User: The target is an SRPBCC family protein: MDSMDEYTKRRSVTKSIVLDADQSIVWELISTPGHLNHVHPFCQVNKPVFWEENHHQDELIYLNGMHYIRSFVNWIPMEGYDLLIGEKDGPQSYVVWKLESISESKSQLTITVFPFMMEKWPRIASYIPFSFWVKPRLTNYLDSVLSGIDFFIQNGEEVPRNFKGRHAWFS
The starting design is a 72-residue minibinder: PERPGLGVKAADLTPEEWRAQIRRRLAWQPSPEESAEGVRGAARNMRAMSLADKISLGLFHGPRALRRKLRA

Folding the sequences together gives this model.
């Protein structure tokens, strides 16, 4: 497992959701190339660049035109993965997806983001702007993404774009 | 372009049928033309963004993104 110590020193935002599906089908969902087309409410296009057993990368074009690349670092079948996301040759955020079984019919999916914003600021100086500006907006983002997965599982339908509202940074 | 729907509610399916339908849905990917149209649509959205929105987006995504938004 690669060391991501430089990224985990950053401030982070974490959100979880309980899904009414067993761990295996949730893993199949989040490990399928192009899955963000089905579940991500701010996704315009999600397209694999390469999607091999030990090497994953895809593109995520947001509704507002931001073109991000997701470069997967660690990939643990059934349990999750972590990745770097950002513009090609631009600053990168670190994201961890963790999947856990709760029961035969329920799973918990947790997403943690370590954003590149303010990552080089002294921690005292970034506390207030991160806590009161960045964290609420990324929390709303993660809630929307997790809710999109829940919507797809519960309804068997593609999540509507912006279904929980627009997001200034991504839609 | 519209993404394909399931057409059948989960409550009407056995667990095996539900998993099969989920897999069928997940196998769908946009055609090259649908992807290109998506990219053009996203680019139009970027150009339509207000100056204030471009600045807010640039503050989050970084100076390279801000420069691109201000030039668009």
């Amino acid at each position: 497992m690669d060391s991501m110590d430089e990224y985990t020193k950053r401030r982070s935002v974490t959100k979880s959701i309980v899904l009414d599906a067993d761990q295996s089908i949730v893993w199949e969902l989040i490990s399928t190339p192009g899955h963000l087309n089905h579940v991500h409410p701010f996704c315009q296009v999600n397209k694999p660049v390469f999607w091999e057993e030990n090497h994953h990368q895809d593109e995520l074009i947001y509704l507002n035109g931001m073109h991000y690349i997701r470069s997967f670092v660690n990939w643990i079948p059934m349990e999750g993965y972590d990745l770097l996301i950002g513009e090609k040759d631009g600053p990168q955020s670190y994201v961890v997806w963790k999947l856990e079984s709760i029961s035969e019919s329920k799973s918990q999916l947790t997403i943690t983001v370590f954003p590149f914003m303010m990552e080089k600021w002294p921690r005292i100086a970034s506390y207030i702007p991160f806590s009161f500006w960045v964290k609420p907006r990324l929390t709303n983002y993660l809630d929307s993404v997790l809710s999109g997965i829940d919507f797809f599982i519960q309804n068997g339908e593609e999540v509507p774009r912006n279904f929980k509202g627009r997001h200034a940074w991504f839609s | 372009p519209e993404r394909p729907g399931l057409g059948v509610k989960a409550a009407d399916l056995t667990p095996e049928e539900w998993r099969a339908q989920i897999r069928r849905r997940l196998a769908w990917q946009p055609s090259p033309e649908e992807s290109a149209e998506g990219v053009r649509g996203a680019a139009r959205n970027m150009r339509a963004m207000s100056l204030a929105d471009k600045i807010s987006l640039g503050l989050f995504h970084g100076p390279r993104a801000l420069r691109r938004k201000l030039r668009a």
Where does it sit?

Reply: Binder helix 1 lies against the target's Ile25, Leu29 and Phe152, beside the acidic Asp22 and Glu28. Helix 2 runs past target Gln44 and Gly65, while helices 3 and 4 meet the region around target Met66 and Trp169. All structures and outcomes here are computed, and only experiments could confirm them.

User: With the starting design as the reference, what does I22L do?

Reply: I22L leaves predicted binding about the same. In helix 1, binder Ile22 rests against target Ile25 and Phe152. Leucine, equally large but branched differently, keeps only Phe152. The remaining hydrophobic contact appears sufficient, and the reference stays.

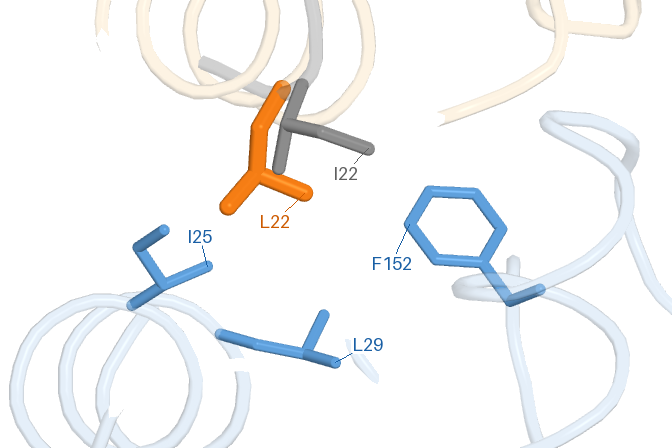
I22L is shown with the old side chain in gray, the new one in orange, and target Ile25, Leu29 and Phe152 in blue. Each close-up shows one of several predicted models, with close polar atoms joined by dashes; some don't hold up in repeat predictions, and the text doesn't count them.

User: What about M46Q in helix 2?

Reply: M46Q brings no clear predicted change and is set aside. Binder Met46 lies against target Gly65, whereas the more polar glutamine only grazes target Asn64. Elsewhere, binder Asp53 gains a salt bridge to target Arg137 and binder Phe60 loses some packing, shifts that may offset each other.

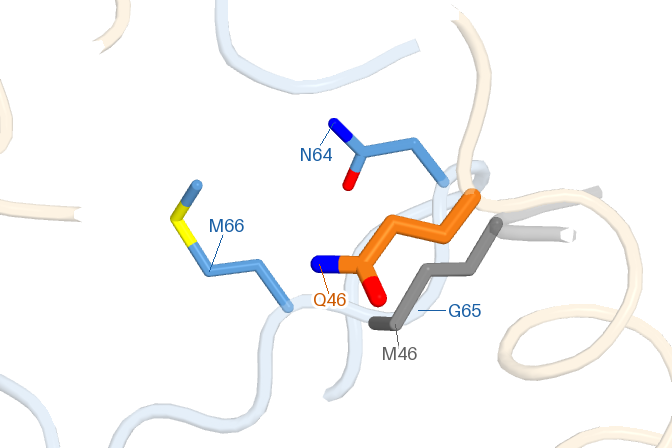
M46Q is shown with target Asn64, Gly65 and Met66.

User: And A42N, in the same helix?

Reply: A42N gives a predicted loss, so alanine stays. The small methyl group of binder Ala42 fits against target Gln44. Asparagine may be too bulky there, but the variant cannot be placed reliably on the target, so no contacts confirm that explanation.

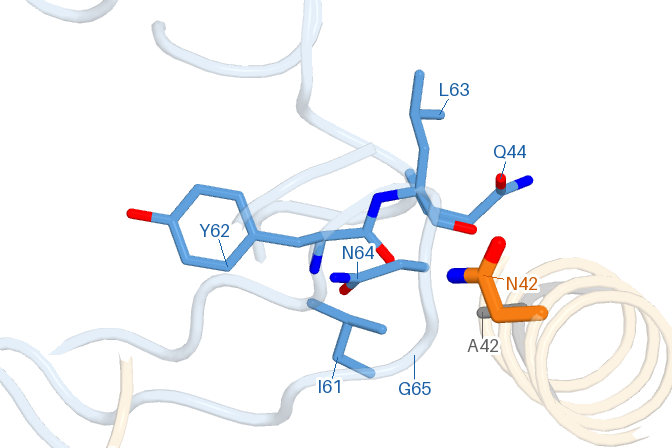
A42N is overlaid on the reference pose, with target Gln44 and Ile61 through Gly65.

User: How does L57A in helix 3 fare?

Reply: L57A produces a large predicted gain and becomes the reference. Binder Leu57 leans on target Met66, while alanine meets target Trp169 instead. The smaller side chain plausibly lets the helix settle against that broad aromatic ring. The gain comes even though binder Arg3 loses contact with target Asn37 and Glu158.

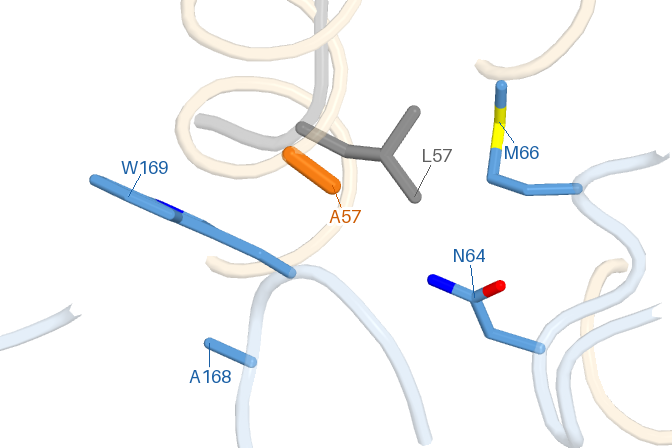
L57A is shown with target Asn64, Met66, Ala168 and Trp169.

User: What happens with K69F in helix 4?

Reply: K69F adds a large predicted gain and is carried forward with L57A. Binder Lys69 touches target Met66 and hydrogen-bonds to the backbone of target Asn64. Phenylalanine gives up that bond and packs against both residues, and its ring probably suits the nonpolar methionine better than a charged chain does. Binder Met46 also gains contact with target Asn64 and Gly65, and binder Asp53 with target Ala168.

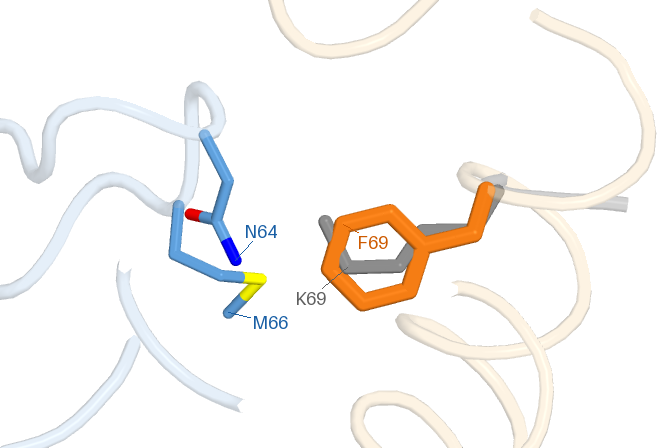
K69F is shown beside target Asn64 and Met66.

User: And L6K, in the N-terminal loop?

Reply: L6K yields a predicted gain and joins the reference. Both leucine and lysine only brush target Glu157, so direct contact explains little. Nearby, binder Val8 and Ala10 form backbone hydrogen bonds with target Asn155 and Gln154 respectively, and binder Lys9 also bonds to Asn155. A positive charge near the glutamate may favor this loop arrangement.

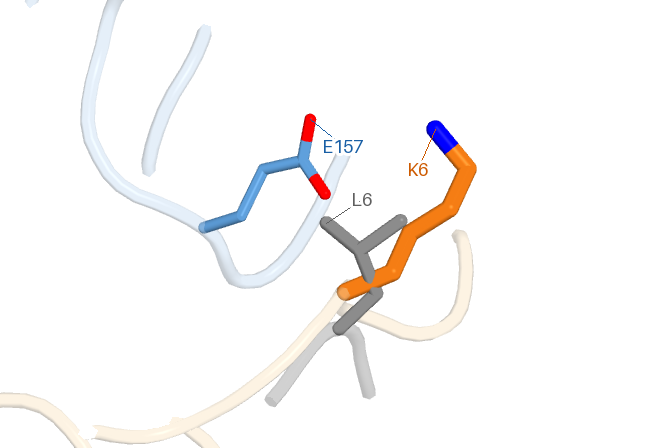
L6K is shown with target Glu157.

User: What does R23L do in helix 1?

Reply: Predicted binding holds level with R23L, and the reference keeps arginine. Binder Arg23 lies against target Ile25 and Glu28, forming a salt bridge with the latter. Leucine preserves both packing contacts without the charge, suggesting that the bridge is dispensable.

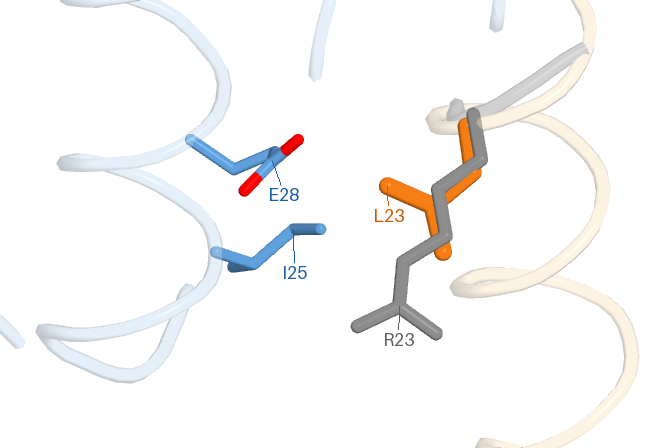
R23L is shown with target Ile25 and Glu28.

User: How about A65H in helix 4?

Reply: The result for A65H is a predicted loss, and it is dropped. Binder Ala65 sits against target Met66. Histidine keeps that contact and adds a hydrogen bond to target Glu87, but binder Arg64 loses its salt bridge to that glutamate, and binder Ala57 parts from target Trp169. The larger ring may disturb the fit, though the contacts alone do not settle the cause.

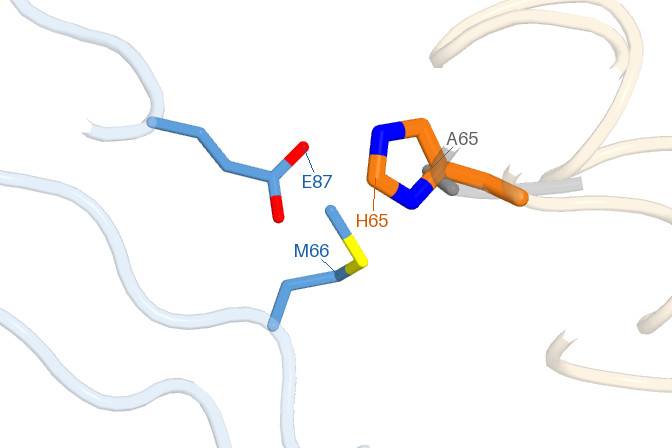
A65H is shown beside target Met66 and Glu87.

User: And R19H in helix 1?

Reply: R19H is predicted to be neutral and is not adopted. Binder Arg19 forms a salt bridge with target Asp22. Histidine hydrogen-bonds to the same aspartate and touches target Ile25, apparently an even trade.

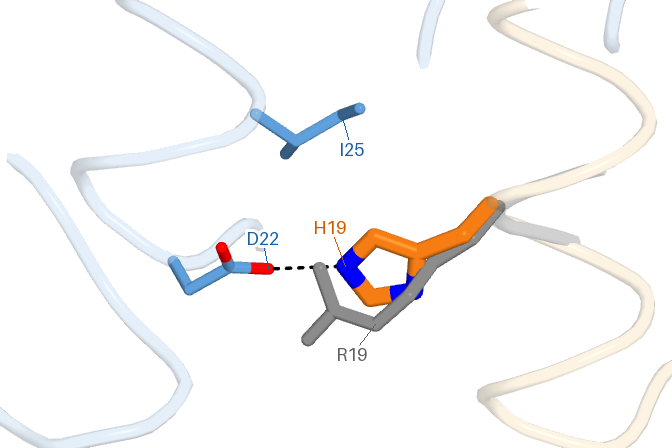
R19H is shown with target Asp22 and Ile25.

User: What comes of K9R in the N-terminal loop?

Reply: K9R shows neither a predicted gain nor a loss, so lysine remains. Binder Lys9 hydrogen-bonds to target Asn155, while arginine keeps the charge but only skims target Gln154 and Asn155. That side-chain bond seems to contribute little.

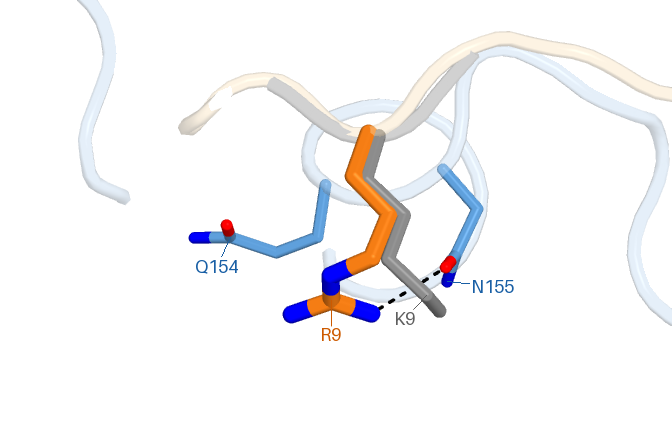
K9R is shown with target Gln154 and Asn155.

User: What about R25S in helix 1?

Reply: R25S makes no appreciable predicted difference, and the reference stands. Binder Arg25 contacts target Phe152, Gly156 and Glu157 and forms a salt bridge with target Glu158. The much shorter serine retains only Phe152 and a backbone hydrogen bond to target His38, so arginine's long reach appears optional.

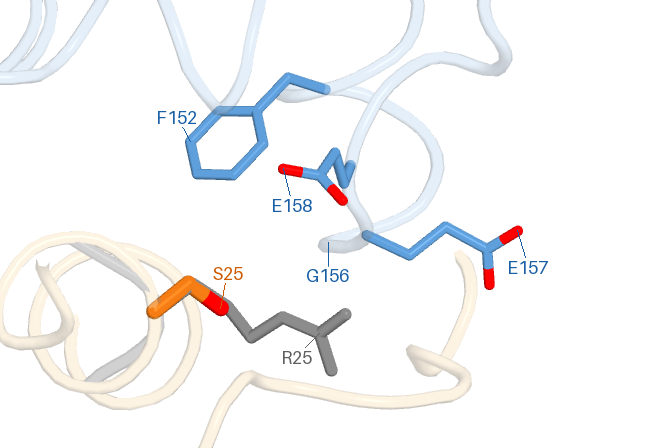
R25S is shown with target Phe152, Gly156, Glu157 and Glu158.

User: And R68H in helix 4?

Reply: With R68H the prediction is essentially unchanged, and the edit is left out. Binder Arg68 pairs with target Glu87, whereas histidine makes no stable target contact. Binder Arg64 also pairs with that glutamate in the reference, which may make Arg68 redundant.

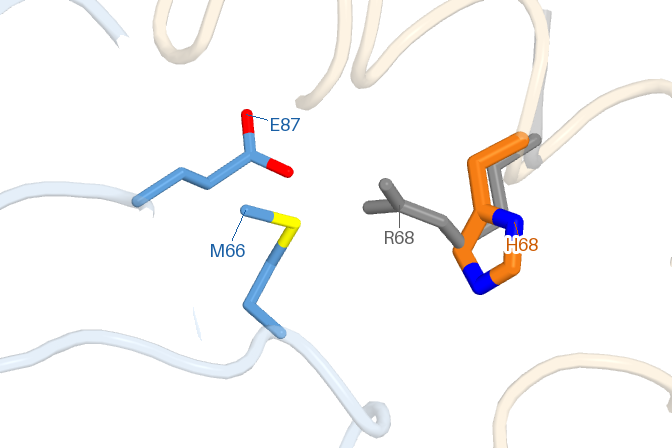
R68H is shown with target Met66 and Glu87.

User: How does S56M in helix 3 compare?

Reply: S56M is predicted to match the reference and does not replace it. Binder Ser56 hydrogen-bonds to target Trp169. Methionine lacks the hydroxyl and makes only glancing contact with target Trp133, Ala168 and Trp169, while binder Ala57 loses its Trp169 packing. The contacts do not explain why this is tolerated.

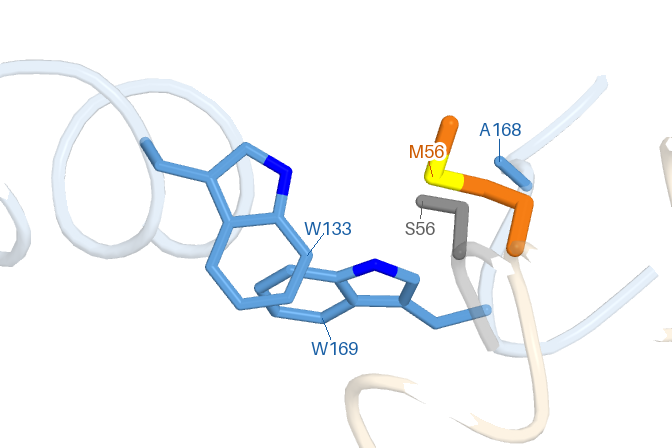
S56M is shown with target Trp133, Ala168 and Trp169.

User: What does D53E do in that helix?

Reply: D53E has no clear predicted effect, so aspartate stays. Binder Asp53 forms a salt bridge with target Arg166 and touches target Ala168. The longer glutamate loses the Ala168 contact but keeps the charge pair, which either acid seems able to supply.

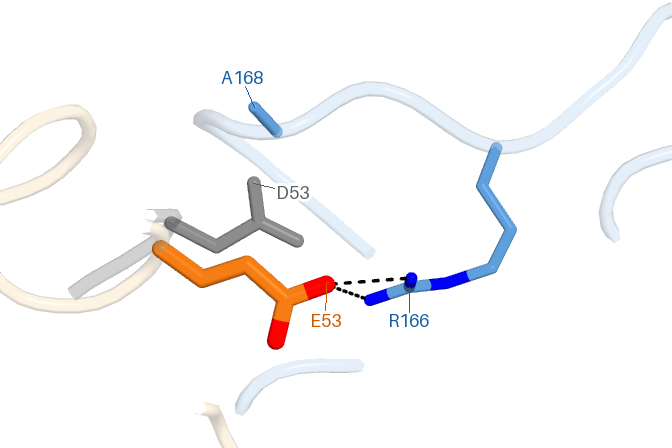
D53E is shown beside target Arg166 and Ala168.

User: Back in helix 1, what about R25Q?

Reply: The R25Q variant comes out level in the predictions and is not kept. Like binder Arg25, glutamine contacts target Phe152 and Gly156 and bonds through its backbone to target His38. As with serine, losing the salt bridge to target Glu158 has no evident cost.

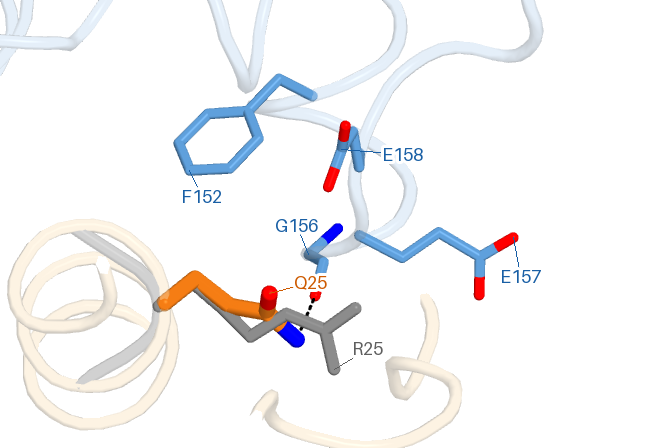
R25Q is shown with target Phe152, Gly156, Glu157 and Glu158.

User: And I22M?

Reply: I22M leaves the prediction about where it is, and isoleucine is retained. Flexible methionine keeps binder Ile22's contacts with target Ile25 and Phe152 and also reaches target Glu28 and Leu29. Together with I22L, this suggests that the position accepts several hydrophobic shapes without rewarding extra reach.

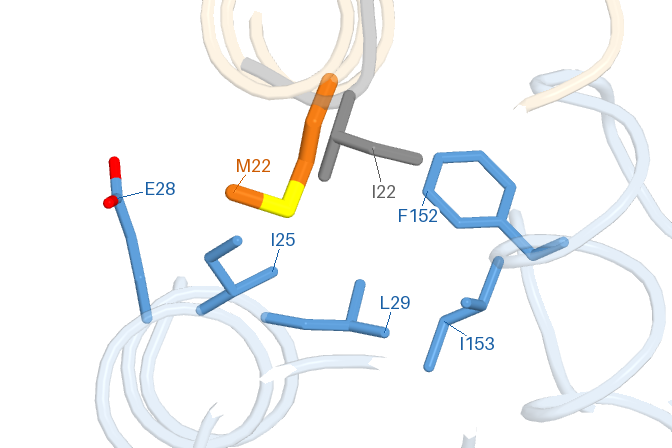
I22M is shown with target Ile25, Glu28, Leu29 and Phe152.

User: What happens with G38N in helix 2?

Reply: No predicted gain or loss follows from G38N, so glycine stays. Binder Gly38 hydrogen-bonds to target Gln44 through its backbone. Asparagine does the same, which probably explains why the added side chain matters little.

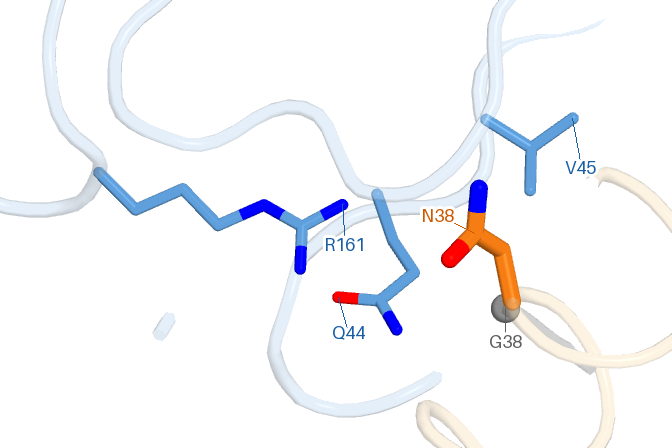
G38N is shown with target Gln44, Val45 and Arg161.

User: How about W18L in helix 1?

Reply: W18L is about neutral for predicted binding and is not carried forward. Binder Trp18 covers target Ala21, Ile25 and Ile153 and hydrogen-bonds to the Ile153 backbone. The smaller leucine keeps only the Ile153 packing. Binder Arg19 gains contact with target Ile25, which may partly compensate.

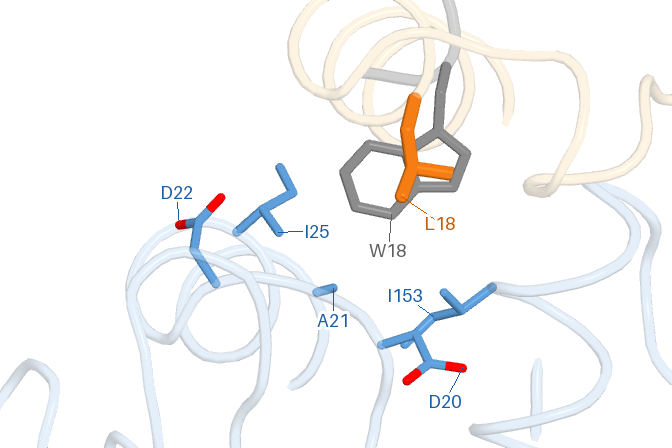
W18L is shown with target Ala21, Ile25 and Ile153.

User: Which design is best overall?

Reply: The variant combining L57A, K69F and L6K is best, with a large predicted gain over the start and a confidently modelled interface. Its sequence is: PERPGKGVKAADLTPEEWRAQIRRRLAWQPSPEESAEGVRGAARNMRAMSLADKISAGLFHGPRALRRFLRA

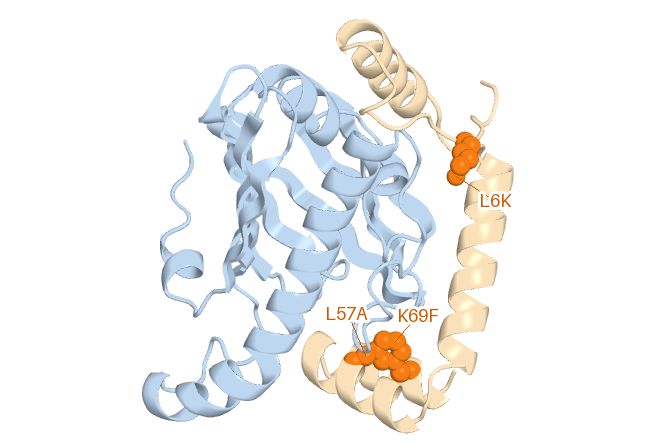
The final complex is shown with the target in pale blue, the binder in pale orange, and the side chains that differ from the start as orange spheres.

User: What does this target want from a binder?

Reply: The predictions most favor a close nonpolar fit around target Met66 and Trp169, with a small alanine at binder position 57 and an aromatic phenylalanine at 69. They also favor lysine over leucine at 6, where the adjoining loop bonds to the backbone of target Gln154 and Asn155.

Binder Leu26 packs against target Leu29 and Phe152, Phe60 against target Trp169 and Phe170, and His61 against target Met66 and Tyr68. These look central to the interface, although no variant tests them. Binder positions 18 and 22 tolerate other hydrophobic side chains, and 53 takes either acid. The salt bridges from 19, 23, 25 and 68 can each be given up singly with little predicted effect.

The predictions disfavor asparagine at binder position 42 and histidine at 65. At both sites they prefer alanine to the larger, polar replacement, even when, as at 65, that replacement adds a hydrogen bond.